Design review of a nanobody against 3-dehydroquinate dehydratase

The target is 3-dehydroquinate dehydratase from Hydrogenobaculum sp., an enzyme of the shikimate pathway.

Target sequence: MKIAIPITDENFDEVLLKARNADILEFRVDSFTNKDISFVSGLLKKAKENGFETILTIRSEKEGGAYVENRVEMFEKLMPLSDYTDIELSSTDIIAYISRLSKEYNKKLIVSYHNFEMTPANFVIKETIREALRYGDIPKIALKANSYEDVARLMCSAIDIKTPKILISMGEFGKISRIAGFIFGSFISYAYLEKPNAPGQLSLEEMLKLKEMFYLR

Starting nanobody sequence: EVQLVESGGGLVQPGGSLTLSCAASGFTVSDYITAWYRQAPGKKRELVAGIFQGGKTLYMDSVKGRFTISRDNAKNSVYLQMNSLRAEDTAVYYCATVLVGSRGGRRRRKLLWGQGTLVTVSS

Computed backbone of the complex, before any changes:
Amino acid sequence: MKIAIPITDENFDEVLLKARNADILEFRVDSFTNKDISFVSGLLKKAKENGFETILTIRSEKEGGAYVENRVEMFEKLMPLSDYTDIELSSTDIIAYISRLSKEYNKKLIVSYHNFEMTPANFVIKETIREALRYGDIPKIALKANSYEDVARLMCSAIDIKTPKILISMGEFGKISRIAGFIFGSFISYAYLEKPNAPGQLSLEEMLKLKEMFYLR
Amino acid sequence: EVQLVESGGGLVQPGGSLTLSCAASGFTVSDYITAWYRQAPGKKRELVAGIFQGGKTLYMDSVKGRFTISRDNAKNSVYLQMNSLRAEDTAVYYCATVLVGSRGGRRRRKLLWGQGTLVTVSS
């Protein structure tokens, strides 16, 4: 059970101090002010020196990120410096290439899918996971929950899938999934340091307390 | 084994000064990030200032210009010089070092905390 903190280059040294016992820093490079490859490389190395694993995420515009002109080059240069890389299933123009790069570099690839409007039917969820596994090692499924039933549907429909995965019910109804998802085989949950990035997120402090409360180890 | 021991807390009037010390044993303090935190009654523990492996320092806005963090590698100690103290600086002050190691081939990050030292700013 690992806790990841999405970060930008804003106040990075402060993040190194405030991230306490978090396991992972997710580099949302699409949101960086300074996207220079050597600068981002330096921050990835600094995170490693300070005991963090890293997720390289250059989130596409289609799935809530920002345009990055040299996105493919950044994956090529930065993936070797990261523990995980996140690529969207919807990035059909580059996903096959990114998948091949991850194998060449021997790095783990998270293949992500976001639905910001709803939680689709269970068979769609299972097919999405299967498609993600064609390209990468770790399916990440993030679906808007419009009810508590939507949360249960995501968690339960993925329970039979035994590979490592990341399951997120987004929105206020989905808050419980941020801690409960570990029972259903989700192995990374995202927490915030100062302010939530989206409705339904838990702070690092809250996540650490809940982990201690509900999990034996 | 590894430990941090704070000292130097006490009672001081507003506008006064104190120097807090954090002595490290069992490891070399300059190999890791060390920071001062504080916890006022009824409040959560908050970062005050930090010093990085290379000596770069960082201060939270509430203490910039009034507090100075420093490190003496020969004494294996970190210090917090607190000047122009205010009532809102009243808290238990903790030093913490971010220990980084490997276990089972994985990077591991753990905060080592001292016992804390009480600073009371009162007229």

The site spans a target helix carrying Asp13, Leu16, Leu17 and Lys18, the following loop around Arg20, and a second stretch from Lys48 to Phe52. Numbering is sequential along each chain, with no antibody scheme, and both chains have a Phe52. All structures and binding outcomes here are predictions from a modeled interface, not measurements. Each trial alters the template, meaning the best design so far.

Trial 1 is Arg109Ala, which I expect to weaken binding greatly. Arg109, in the binder's CDR3, hydrogen bonds to the backbone of target Leu16, Arg20 and Asn50 and lies against target Gly51 and Phe52. Alanine has neither the reach nor the side-chain donors for this, which probably explains why the variant finds no reliable placement.

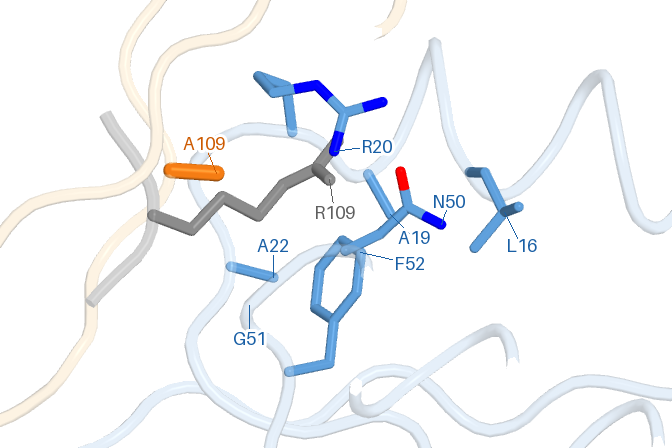
Arg109Ala, with the old side chain gray, the new one orange, and target residues including Leu16, Arg20 and Asn50 blue. The close-ups each come from a single predicted structure, whose polar contacts are dashed; some don't hold up in repeat predictions, and the text doesn't count them.

In trial 2, the binder carrying Arg109Lys/Leu111Asp shows a predicted gain in affinity over the template. Lys109 hydrogen bonds to the backbone of target Arg20 and Ala22 and still meets target Gly51. Nearby in CDR3, Asp111 forms a salt bridge with target Arg20, where leucine only rested against it. Binder Val98 and Trp113 also come to touch that arginine, and binder Arg106 no longer sits near the like charge of target Lys2. Either substitution could be responsible, and both enter the template.

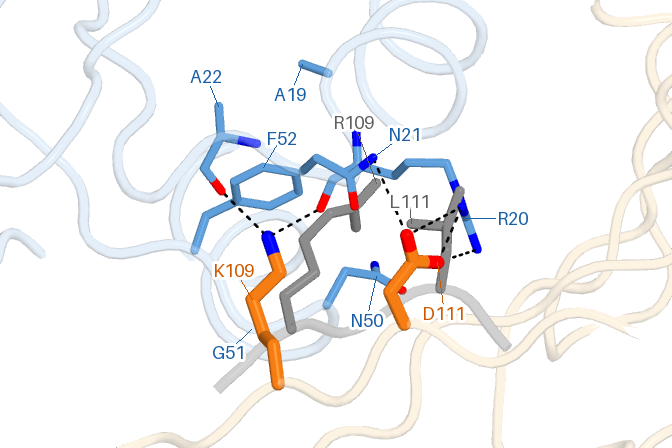
Arg109Lys/Leu111Asp beside target Arg20, Ala22 and Gly51.

Trial 3, Phe52His/Val98Glu, gives a large computed loss in affinity. In the template, CDR2 Phe52 covers target Asp13, Leu16 and Leu17, and binder Val98 touches target Arg20. The variant cannot be placed with confidence. Polar groups may be costly so near the target's leucines, but the two effects cannot be separated.

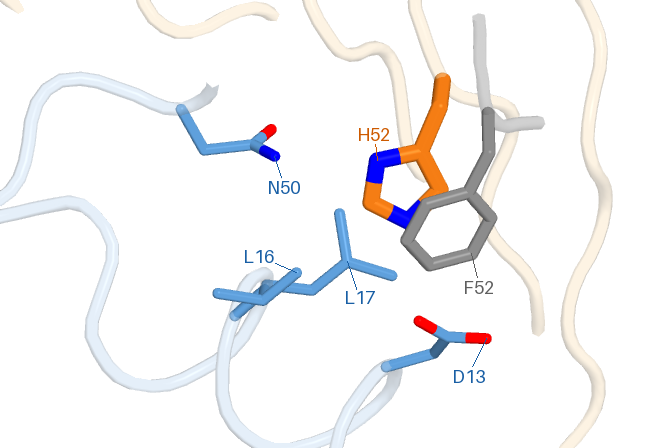
Phe52His beside target Asp13, Leu16 and Leu17.

Trial 4 assesses Leu58Tyr/Val100Glu, and this variant is predicted to bind far less strongly than the template. CDR2 Leu58 lies against target Asp13 and Glu14, and CDR3 Val100 against target Asn50 and Gly51. No dependable complex emerges once they are replaced. A charge at the close contact made by valine is a plausible cause, though tyrosine's bulk may also matter.

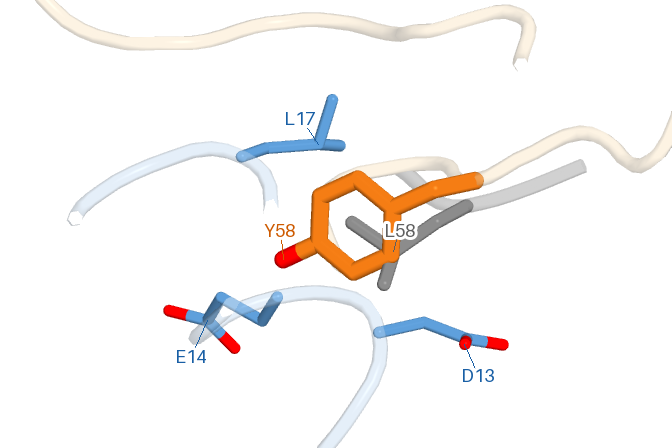
Leu58Tyr beside target Asp13, Glu14 and Leu17.

In trial 5, Val98Leu/Asp111Leu is expected to leave the binder about as able to bind as before. Leu111 trades the salt bridge with target Arg20 for packing, while Leu98 only grazes that arginine and target Asn50 and Phe52. Binder Tyr37 and Met60 gain contacts, and binder Ile33 and Phe52 lose theirs with target Leu16. The salt bridge therefore seems dispensable, at least in this pairing. The template keeps Val98 and Asp111.

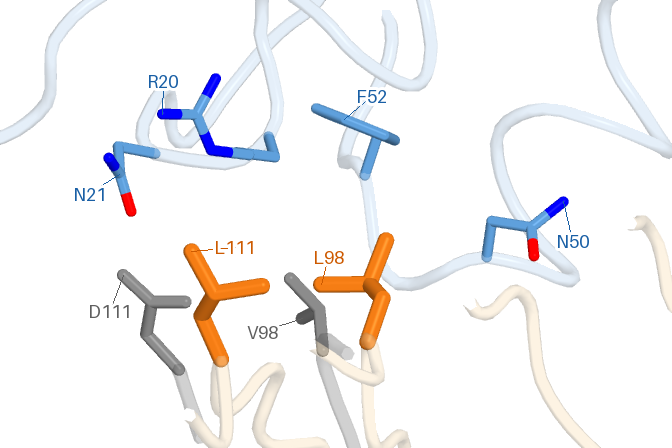
Val98Leu/Asp111Leu beside target Arg20, Asn50 and Phe52.

Trial 6 is Phe52Leu, and the computed verdict is neutral. Leucine keeps the ring's contacts with target Asp13 and Leu16 but gives up target Leu17, amid small shifts elsewhere. A smaller hydrophobic side chain apparently suffices, but with no gain the template retains phenylalanine.

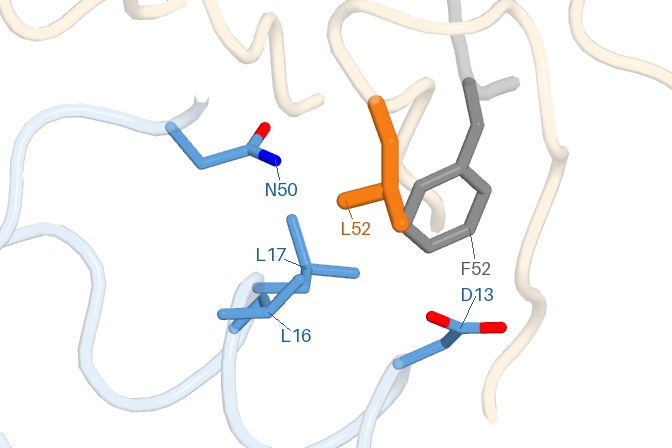
Phe52Leu beside target Asp13, Leu16 and Leu17.

Trial 7 is Leu58Lys/Val98Tyr, which I expect to strengthen binding. Where valine touches only target Arg20, Tyr98 also lies against target Leu17 and hydrogen bonds to its backbone. Binder position 58 shifts its contact from target Asp13 and Glu14 to Leu17, and lysine's charge may suit that acidic neighborhood. Tyrosine's added reach is an attractive explanation, but neither substitution is tested alone. Both are carried forward.

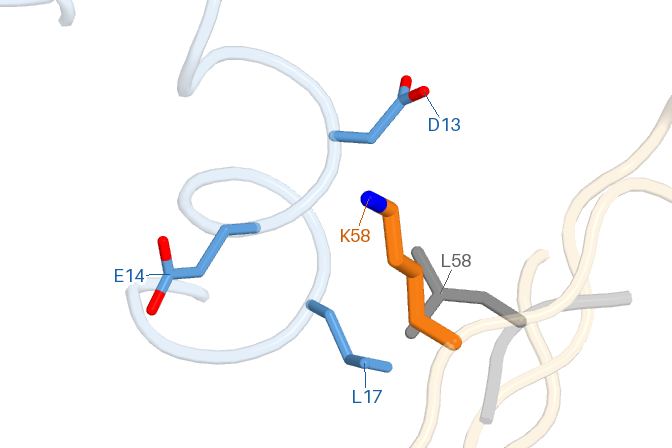
Leu58Lys beside target Asp13, Glu14 and Leu17.

In trial 8, the binder carrying Val100Thr/Lys109Ile shows a large predicted loss of affinity relative to the template. It has no well-defined position on the target. Isoleucine cannot replace lysine's hydrogen bonds to the backbone of target Arg20 and Ala22, echoing alanine in trial 1. Threonine may add a cost by bringing a hydroxyl to valine's contact with target Asn50 and Gly51.

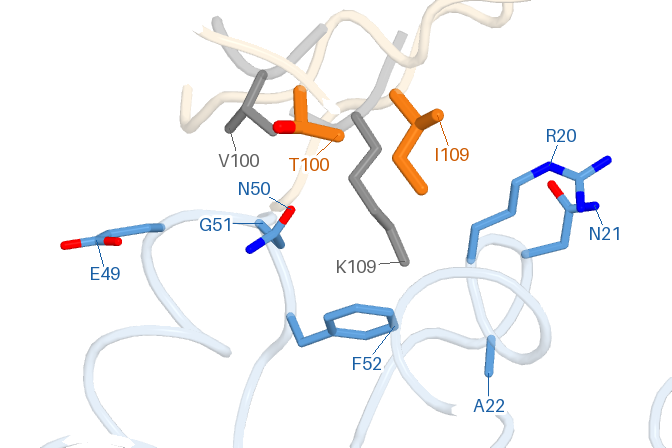
Val100Thr/Lys109Ile beside target Arg20, Ala22, Asn50 and Gly51.

Trial 9, Phe52Ile/Tyr98Gln, gives a large modeled loss in affinity. It removes two aromatic rings that touch target Leu17, and the resulting placement is too uncertain to interpret. Glutamine can hydrogen bond but lacks tyrosine's broad face, while isoleucine, branched near the backbone, may fit less well than leucine.

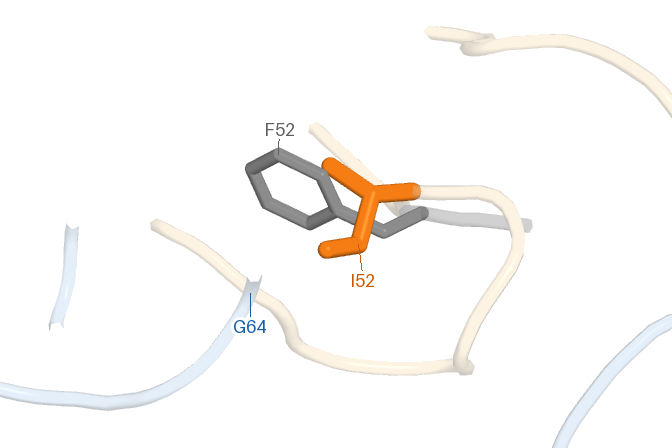
Phe52Ile, with the old binder laid onto the new pose and target Gly64 drawn.

Trial 10 assesses Tyr98Val/Val100Ala, which is predicted to bind far less strongly than the template. Both CDR3 side chains shrink, removing the ring and hydroxyl that meet target Leu17 and trimming the group that meets target Asn50 and Gly51. No convincing complex results. Earlier templates engage the site with Val98, so Ala100 may contribute, although the background differs.

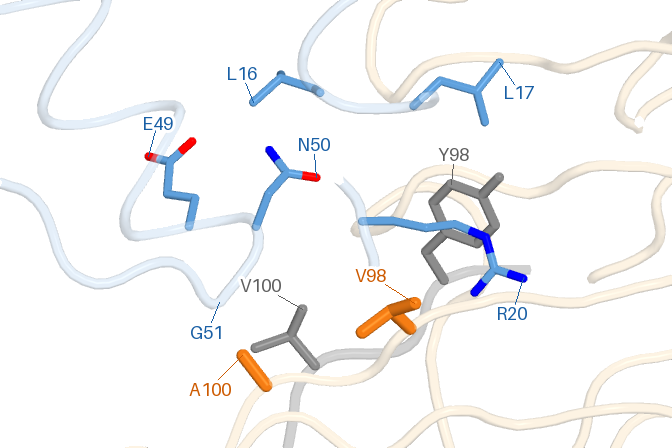
Tyr98Val/Val100Ala beside target Leu17, Arg20, Asn50 and Gly51.

In trial 11, Gly101Tyr is expected to leave the binder better able to bind. Neither residue makes a consistent contact with the target, so the contacts do not explain the gain. One possibility is that replacing a flexible glycine steadies CDR3. Tyr101 joins the template.

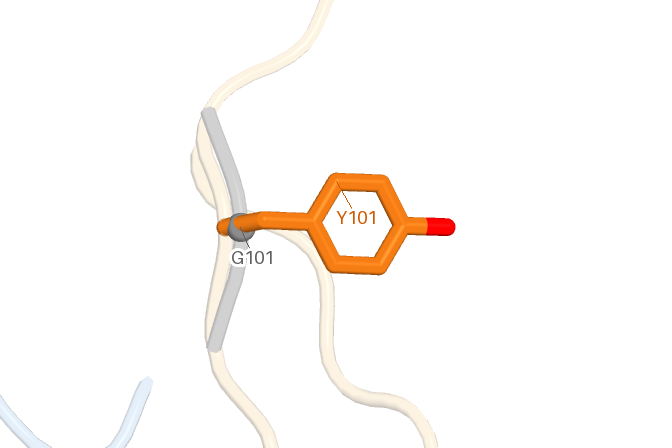
Gly101Tyr, with no target residue close enough to be drawn.

Trial 12 applies Phe52Leu to this newer template, and the predicted verdict is neutral. Leucine touches only target Asp13, losing both target leucines, while binder Arg107 shifts from target Lys48 to Glu49. As in trial 6, the ring appears optional, and the template is unchanged.

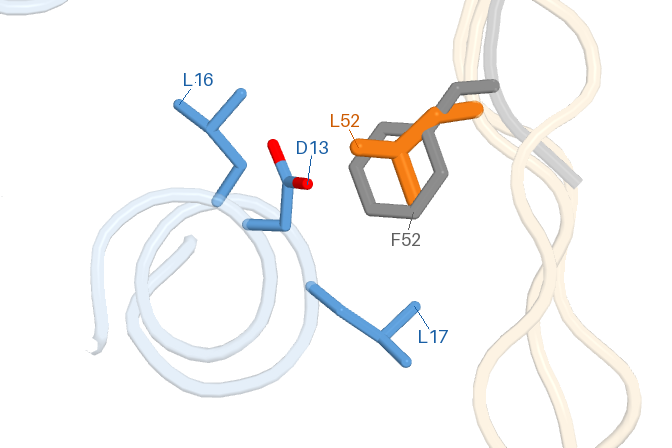
Phe52Leu with target Asp13, Leu16 and Leu17.

Trial 13 is Phe52Ile/Lys58Phe, which I expect to weaken binding greatly. Ile52 leaves target Leu16 and Leu17 and touches target Asp13 and Lys46. Phe58 keeps lysine's contacts with target Asp13 and Leu17 and adds Glu14, but brings no positive charge. The binder's framework loses the Tyr37 hydrogen bond to target Arg20, the Lys44 salt bridge to target Glu205 and the Leu47 contact with target Lys18. Binder Lys56 also approaches the like charge of target Lys46. This suggests that the whole binder sits differently, through either substitution or both.

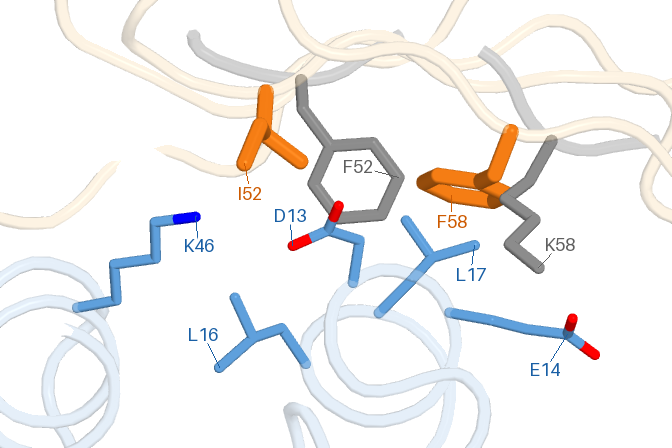
Phe52Ile/Lys58Phe beside target Asp13, Glu14, Leu17 and Lys46.

In trial 14, the binder carrying Ile33Lys shows a large computed loss of affinity against the template. Ile33, in CDR1, rests on target Leu16, and with lysine there no trustworthy placement remains. The likely reason is that a long, charged side chain suits this hydrophobic contact poorly.

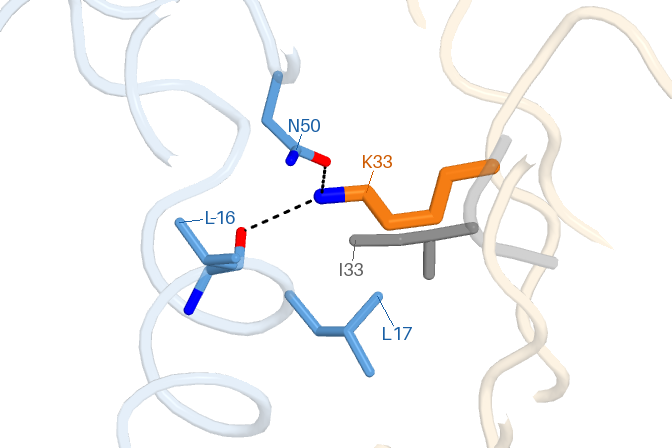
Ile33Lys beside target Leu16, Leu17 and Asn50.

Trial 15, Tyr98Val/Lys109Arg, gives a large predicted loss in affinity. Arg109 preserves the hydrogen bonds to the backbone of target Arg20 and Ala22 and adds contact with target Phe52. Val98 still touches target Arg20 but loses both interactions with target Leu17, whose backbone now bonds to binder Tyr37. The contacts point toward the missing tyrosine, though a cost from arginine cannot be excluded. The template stands.

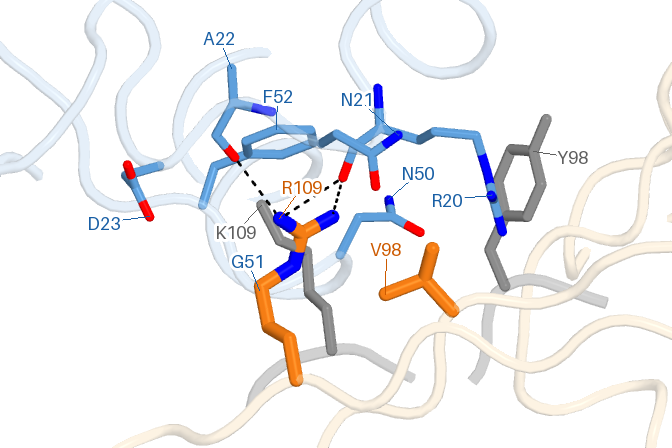
Tyr98Val/Lys109Arg beside target Arg20, Ala22, Gly51 and Phe52.

The best design in the series is that of trial 11. It carries Leu58Lys/Val98Tyr/Gly101Tyr/Arg109Lys/Leu111Asp, has a confidently modeled interface, and is predicted to bind far better than the start.

Final sequence: EVQLVESGGGLVQPGGSLTLSCAASGFTVSDYITAWYRQAPGKKRELVAGIFQGGKTKYMDSVKGRFTISRDNAKNSVYLQMNSLRAEDTAVYYCATYLVYSRGGRRRKKDLWGQGTLVTVSS

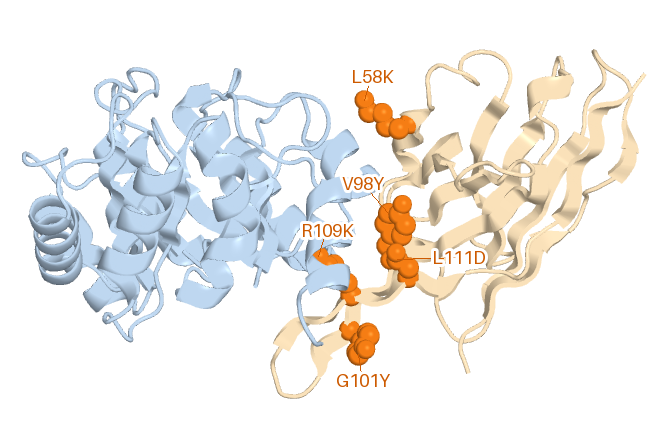
The whole final complex, with the target pale blue, the binder pale orange, and side chains that differ from the start as orange spheres.

The predictions favor a binder that covers target Leu16 and Leu17 with nonpolar surface and donates hydrogen bonds to the backbone around target Arg20. On the binder, that means a hydrophobic residue such as isoleucine at 33, phenylalanine or leucine at 52, and a long, positively charged donor at 109. Tyrosine is favored over glycine at 101 despite having no stable contact. Paired substitutions give less direct support to tyrosine at 98, lysine at 58 and valine at 100. Aspartate at 111 complements target Arg20 but appears replaceable.

The predictions argue most clearly against lysine at binder position 33 and alanine at 109. Histidine or isoleucine at 52, aromatics at 58, glutamate or glutamine at 98, glutamate, threonine or alanine at 100, and isoleucine at 109 also look unfavorable, though each is seen only alongside another substitution.